The surface this antibody covers on its target, a DUF488 family protein from the Terrabacteria group, is mostly loops, bordered by helices and a little strand. Arginines and lysines are scattered across it, among aromatic rings and smaller side chains. The binder is an Fv, a pair of heavy and light variable domains. Every structure and binding effect here is computed, not measured.

Target sequence: MTSTQVRVQRVYDTRRADGGARVLVDRVWPRGISKKDLHLDDWNSDVAPSSGLRKWYGHDPGKFAEFRRRYHAELREPNARQALERLLDQARDGVLVLLTATKDVEHSHAAVLADLLQR

Starting binder: VH: QVQLVQSGAEVKKPGSSVKVSCKASGYTSTNYYISWVRQAPGQGLEYLGIITSINGSPNYNEKFKGRVTITADKSTSTAYMELSSLRSEDTAVYYCAREDYNDDDYPSDFDVWGQGTMVTVSS VL: DVVMTQSPLSLPVTLGQPASISCRSSQSLVDEDGDNQLYWFQQRPGQSPRRLIYKASNRDSGVPDRFSGSGSGTDFTLKISRVEAEDVGVYYCMQILEMPDTFGQGTKLEIK

Modelled complex:
Amino acid sequence: MTSTQVRVQRVYDTRRADGGARVLVDRVWPRGISKKDLHLDDWNSDVAPSSGLRKWYGHDPGKFAEFRRRYHAELREPNARQALERLLDQARDGVLVLLTATKDVEHSHAAVLADLLQR
Amino acid sequence: QVQLVQSGAEVKKPGSSVKVSCKASGYTSTNYYISWVRQAPGQGLEYLGIITSINGSPNYNEKFKGRVTITADKSTSTAYMELSSLRSEDTAVYYCAREDYNDDDYPSDFDVWGQGTMVTVSS
Amino acid sequence: DVVMTQSPLSLPVTLGQPASISCRSSQSLVDEDGDNQLYWFQQRPGQSPRRLIYKASNRDSGVPDRFSGSGSGTDFTLKISRVEAEDVGVYYCMQILEMPDTFGQGTKLEIK
Repeated sequence: MTSTQVRVQRVYDTRRADGGARVLVDRVWPRGISKKDLHLDDWNSDVAPSSGLRKWYGHDPGKFAEFRRRYHAELREPNARQALERLLDQARDGVLVLLTATKDVEHSHAAVLADLLQR
Repeated sequence: QVQLVQSGAEVKKPGSSVKVSCKASGYTSTNYYISWVRQAPGQGLEYLGIITSINGSPNYNEKFKGRVTITADKSTSTAYMELSSLRSEDTAVYYCAREDYNDDDYPSDFDVWGQGTMVTVSS
Repeated sequence: DVVMTQSPLSLPVTLGQPASISCRSSQSLVDEDGDNQLYWFQQRPGQSPRRLIYKASNRDSGVPDRFSGSGSGTDFTLKISRVEAEDVGVYYCMQILEMPDTFGQGTKLEIK
């Protein structure tokens, strides 16, 4: 097994990120950020939860356990699985920074992805 | 009740600068956008830029990059827009607008505009 | 920049009659969720703009049901089923899909 460093950061955080690959994992581009101004190595929108799952979740911490279970199921679908494989490859190459606009990072899909990628 | 209150009207000479303030009150959210928009007399709306949350970086319409500066002061819940090297074409009403950010990629259920600040640039 | 084109720019309407305003964008406004990032605003004389419609077709709270939005992609329409005297003003469409935000030129609605 290869040990990896996977971190989650908000796109709005002005502190410098650590080195490594920077991947946006939101489905929709963050409001108020120009594509010219955000330095990304990849925008992996296909790994993000479906619109239906995201709207059902509504970022309610009380739903997080069920959200995680349903999100894991979505990640097994063909398009999402391919997107997850790209993240796994990027994590093997060194530090991986997952970027998200989500306010509550600890109860976000990015936190679920980070847990999946850190084994 | 939520509201945005802007600073008062200003009369400026060409080549000078103006700084307009926009104070938010009645809000509980700390995660939001402040946009700046202007409207010349008898004309349409023109976007200047946006600042995302109090500690975020601003983003500007390229047309105004180099002349516009958008800042925020979290201790007073006030955003600022400064326009330098003023010309007569900059005569307009300047508006701030606030949209609370939510994590659903859905804009806030409300969109609030300040009352506007008339800036007149005349020699 | 995304160019937003409204027509007509001037819209005289008889009280009680319908009105229709067209907005066209230079590129699709559909985001990755399938939502149209197109908004409609009303500016009454001497007032700040007020949002009427968000994401092409959703009416804001407190907006009368005689206002409706439709369309997708690049072509959008704001309709007023029966124009009332209070509807006088300028109507703008706006996109927020691509920075910078851009507005249509405005449509001035007047009672004739």

Binder residues carry H: or L: for the heavy or light chain, each numbered sequentially, and target residues have no prefix. Each variant is built on the running best and compared with it, and its substitutions are kept only if it ranks higher.

## Variant 1: H:Y101->F

Q: H:Y101 in CDR-H3 only grazes R10 and Y12. What happens without its hydroxyl?

A: Computed binding holds level, so tyrosine stays. The phenylalanine lies against Y12 and R31, and its backbone hydrogen-bonds to R10. The binder also shifts, gaining contacts through neighbouring loop residues but losing others, including the H:Y33 hydrogen bond to Y12. The changes seem to cancel.

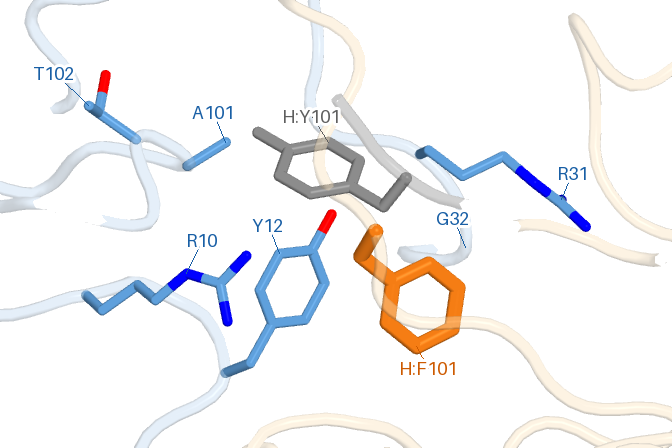
H:Y101->F near R10, Y12 and R31, with the old side chain gray, the new one orange and target residues blue. Throughout, dashed lines are the polar contacts of just the one model drawn; the description keeps to bonds found in a majority of the models.

## Variant 2: L:D33->Y

Q: L:D33 in CDR-L1 touches V28, hydrogen-bonds to S51 and forms a salt bridge with R54. How does tyrosine fare here?

A: The variant ranks far lower and cannot be placed confidently on the target. Losing the charge that pairs with R54 is a plausible cause.

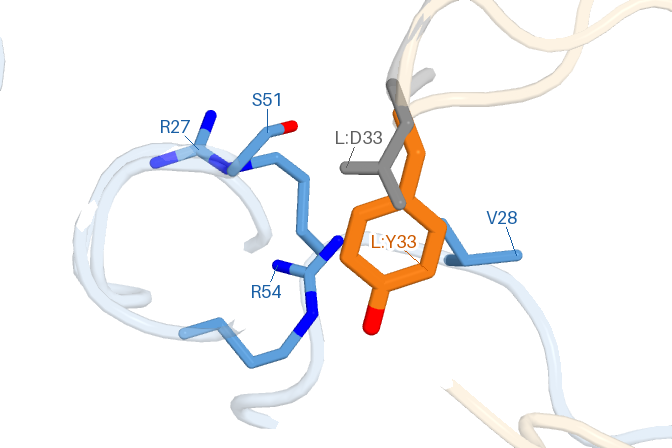
L:D33->Y, laid onto the earlier design's pose, near R27, V28, S51 and R54.

## Variant 3: L:D33->N

Q: What about asparagine, which offers V28, S51 and R54 nearly the same shape as aspartate, without the charge?

A: Computed binding drops sharply, again with no reliable placement. Since size hardly changes, the negative charge is probably what matters. L:D33 stays.

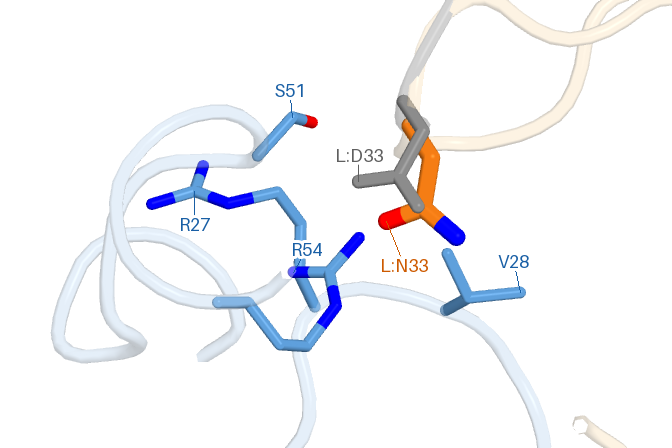
L:D33->N, laid onto the earlier design's pose, beside S51 and R54.

## Variant 4: H:I50->L, H:D103->K, L:E32->L

Q: H:I50 in CDR-H2 touches G32, and L:E32 in CDR-L1 rests against R27 and W43. H:D103 in CDR-H3 contacts H59 and T102, with hydrogen bonds from its backbone to H59 and to the backbone of K103. What do two leucines and a lysine do?

A: The variant ranks lower and is set aside. Its position on the target is uncertain. A lysine near K103 could be repelled, but no single substitution can be blamed.

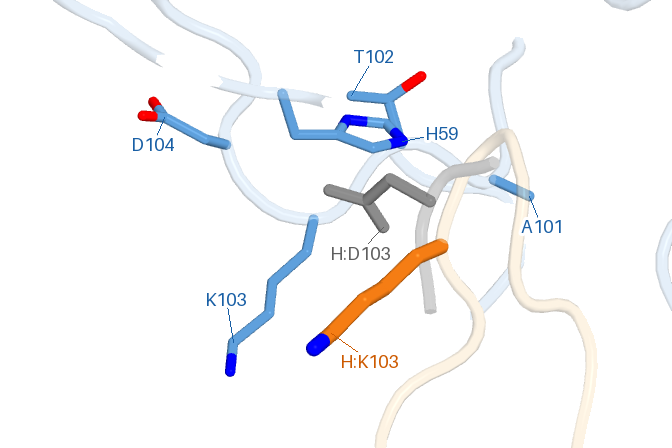
H:D103->K near H59, T102 and K103.

## Variant 5: L:E32->N

Q: L:E32 lies against R27 and W43 without forming a salt bridge. How does a shorter, neutral amide compare?

A: The modelled interface improves, making this the running best. L:N32 stays against R27 and adds a hydrogen bond to its backbone. An amide can donate a hydrogen bond where a carboxylate cannot, which may explain the gain.

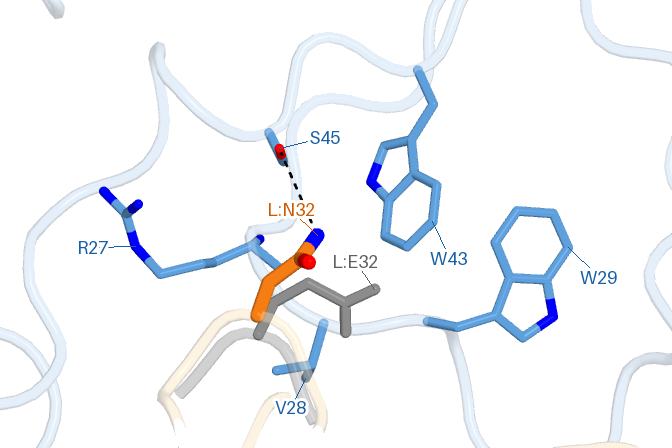
L:E32->N near R27, W43 and S45.

## Variant 6: L:D31->M

Q: L:D31 in CDR-L1 touches the hydrophobic V28. What does methionine do there?

A: Computed binding goes down steeply, so aspartate stays. Methionine reaches V28 and W29, and H:D104 meets R54, but the hydrogen bonds from L:N32 to R27 and from L:D33 to S51 disappear. The longer side chain probably unsettles its neighbours in the loop.

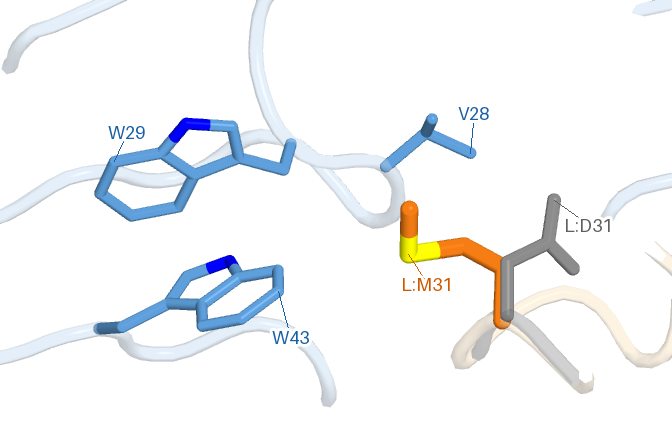
L:D31->M near V28, W29 and W43.

## Variant 7: L:D33->I

Q: In the running best, L:D33 touches R27 and V28, hydrogen-bonds to S51 and pairs with R54. What if it becomes a branched hydrophobe?

A: The modelled interface deteriorates, and the substitution is dropped. Isoleucine still meets R27 and V28 but loses both polar bonds, while L:D31 leaves V28. Nonpolar contact apparently cannot replace the charge pair.

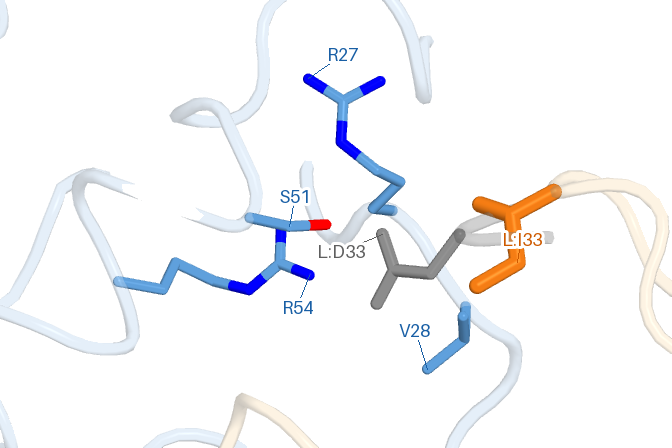
L:D33->I among R27, V28, S51 and R54.

## Variant 8: L:E98->W

Q: L:E98 in CDR-L3 forms a salt bridge with K35, on a target helix. How does a large aromatic ring compare?

A: It ranks far lower, and glutamate stays. Tryptophan finds no lasting contact with the target, so the likely cost is a salt bridge given up for nothing.

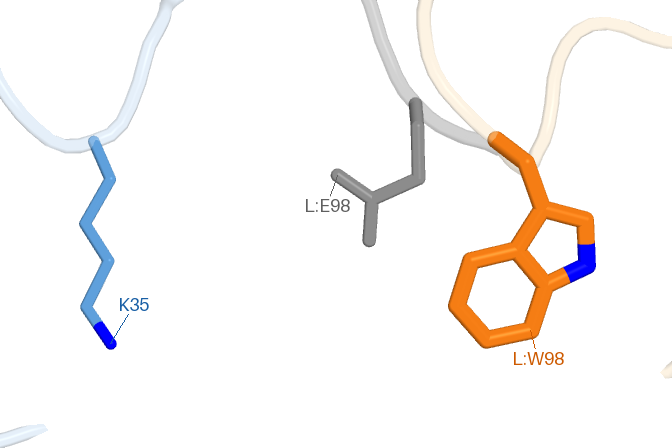
L:E98->W near K35.

## Variant 9: H:D104->Y

Q: H:D104 in CDR-H3 only brushes R54 and H59. What does tyrosine change?

A: Computed binding goes up, and H:Y104 joins L:N32 in the running best. The ring settles against H59, although L:D33 loses its hydrogen bond to S51. The gain could come from the added contact, from removing an unpaired charge in a run of aspartates, or both.

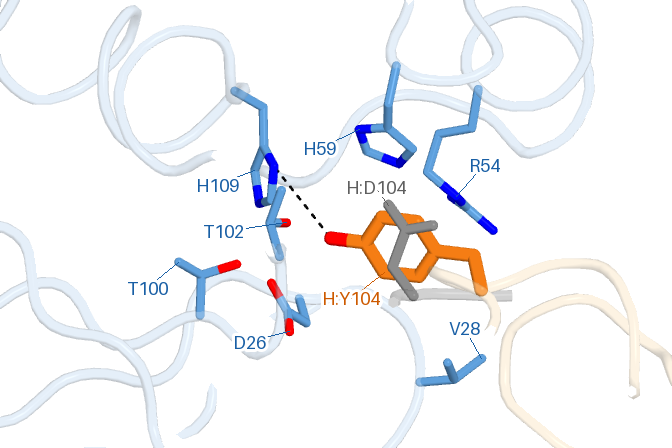
H:D104->Y near R54, H59 and T102.

## Variant 10: H:T52->L

Q: H:T52 in CDR-H2 sits against Y12. What happens with the more hydrophobic leucine?

A: The ranking hardly moves, so the running best stands. Leucine touches the same ring, and H:Y104 picks up a contact with Y57. Either side chain seems an adequate partner for Y12.

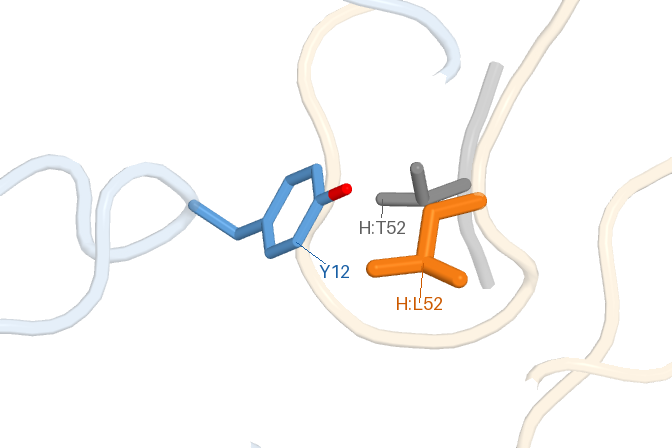
H:T52->L beside Y12.

## Variant 11: H:Y33->F, H:T52->L, H:I54->E

Q: H:Y33 in CDR-H1 hydrogen-bonds to Y12 and touches R31. In CDR-H2, H:T52 meets Y12 and H:I54 skims R10. What comes of changing all three?

A: The variant ranks higher, and all three substitutions are carried forward. H:F33 lies against Y12 and R31, H:L52 keeps the Y12 contact, and H:E54 forms a salt bridge with R10. Nearby, H:N55 now touches Y12 and hydrogen-bonds to its backbone. The new charge pair is an appealing explanation, since leucine alone made little difference, but neither H:E54 nor H:F33 is tested separately.

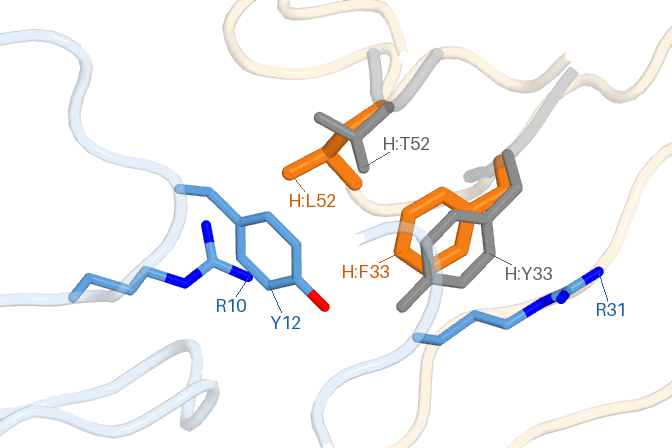
H:Y33->F and H:T52->L near R10, Y12 and R31.

## Variant 12: H:Y104->D, L:N32->D, L:D33->Y

Q: H:Y104 now rests on R54, L:N32 hydrogen-bonds to S45 and the R27 backbone, and L:D33 touches V28 and pairs with R54. What if the first two become aspartate and the third tyrosine?

A: The modelled interface deteriorates badly, and none is kept. H:D104 hydrogen-bonds to H59 and, through its backbone, to R54. L:D32 touches R27 but loses both hydrogen bonds, while L:Y33 spreads over R27, V28, S51 and R54 with no salt bridge. Earlier variants make the loss of L:D33 a prime suspect, though all three may contribute.

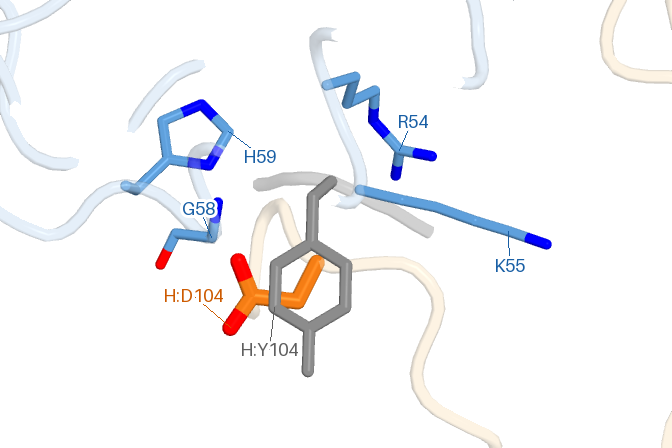
H:Y104->D near R54, K55 and H59.

## Variant 13: H:N55->R

Q: H:N55 in CDR-H2 touches Y12 and hydrogen-bonds to its backbone. How does arginine fare?

A: Computed binding is about the same, and asparagine stays. Arginine still touches Y12 and forms a salt bridge with D13, but it loses the backbone bond and brings positive charge close to R10. These effects likely offset each other.

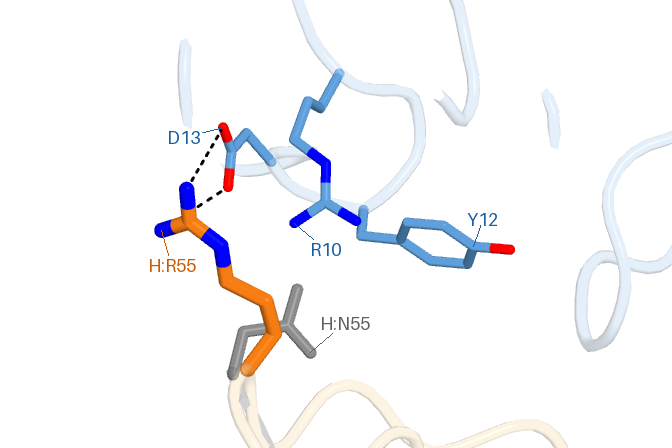
H:N55->R near R10, Y12 and D13.

## Variant 14: H:N31->L, H:E99->A, H:Y104->T

Q: H:N31 in CDR-H1 hydrogen-bonds to R10 and touches K103. In CDR-H3, H:E99 forms a salt bridge with R31 and H:Y104 leans on R54. What follows when all three are replaced?

A: The variant ranks about level and is not kept. H:L31 retains only the K103 contact, H:A99 scarcely reaches R31, H:T104 grazes K55, and H:D103 leaves T102. However, H:D109 now pairs with R31 and H:D105 meets K55, so other acids in the loop may be compensating.

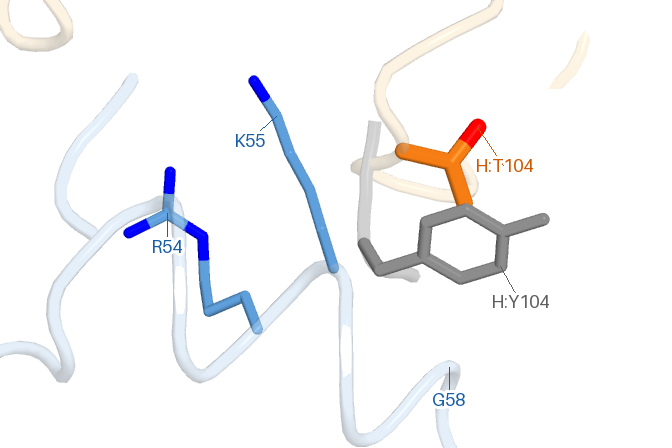
H:Y104->T near R54, K55 and G58.

## Variant 15: H:P107->R

Q: H:P107 in CDR-H3 has no consistent contact with the target. Does arginine there make a difference?

A: Computed binding barely changes, so proline stays. Arginine finds no stable partner either. Contacts shift elsewhere, including a new salt bridge between H:D105 and K55 and the loss of T102 by H:D103, with no evident net benefit.

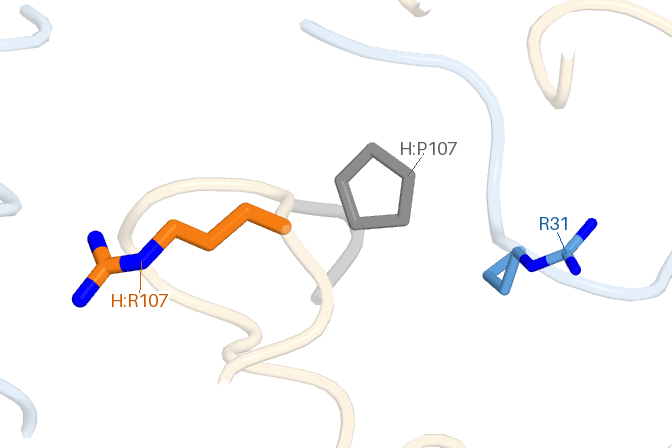
H:P107->R with target residue R31.

## Variant 16: L:I96->Y

Q: L:I96 in CDR-L3 lies against R31. What does tyrosine do in its place?

A: The modelled interface is about as good as before, and isoleucine stays. Tyrosine keeps the contact and adds a hydrogen bond to R31, while H:N55 no longer rests against Y12. R31 already has acidic partners, so another polar bond may add little.

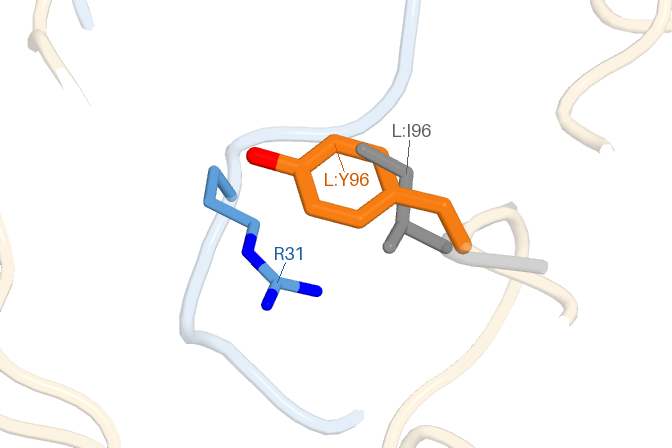
L:I96->Y beside R31.

## The overall best

Variant 11 is the overall best, carrying H:Y33->F, H:T52->L, H:I54->E, H:D104->Y and L:E32->N. It ranks far higher than the start, and its interface is predicted with confidence.

Final binder: VH: QVQLVQSGAEVKKPGSSVKVSCKASGYTSTNYFISWVRQAPGQGLEYLGIILSENGSPNYNEKFKGRVTITADKSTSTAYMELSSLRSEDTAVYYCAREDYNDYDYPSDFDVWGQGTMVTVSS VL: DVVMTQSPLSLPVTLGQPASISCRSSQSLVDNDGDNQLYWFQQRPGQSPRRLIYKASNRDSGVPDRFSGSGSGTDFTLKISRVEAEDVGVYYCMQILEMPDTFGQGTKLEIK

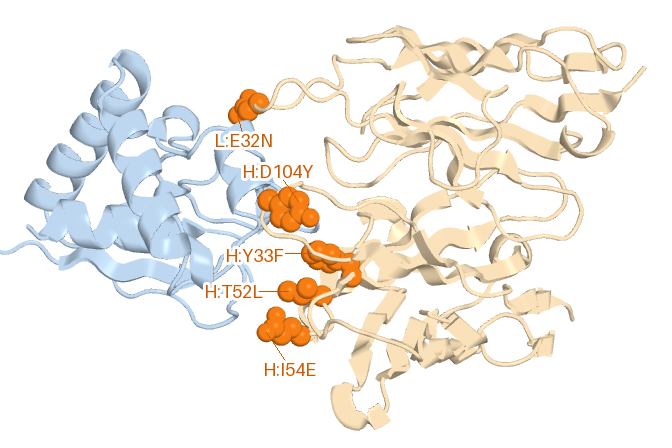
The whole final complex, with the target pale blue, the binder pale orange and side chains that differ from the start as orange spheres.

## What this target wants

The predictions favor acids that meet particular basic residues. The clearest are L:D33 with R54 and L:E98 with K35, where every replacement tried lowers computed binding. H:E54 pairs with R10, though its benefit is seen only in combination. H:E99 and L:D101 pair with R31, where a nearby acid may be able to cover for H:E99.

Acids without a salt bridge deserve a closer look. The models prefer a hydrogen-bonding amide at L:N32 and tyrosine over aspartate at H:Y104, although the ring may not be essential. Yet the small L:D31 does far better than methionine beside V28.

Around Y12 and R31, the favored design uses aromatic and aliphatic side chains at H:F33, H:I50, H:L52 and L:I96, with some latitude at H:L52 and L:I96. The predictions argue against removing the light chain's charge pairs with R54 and K35, adding bulk at L:D31, or assuming that an extra contact helps when it costs an existing one.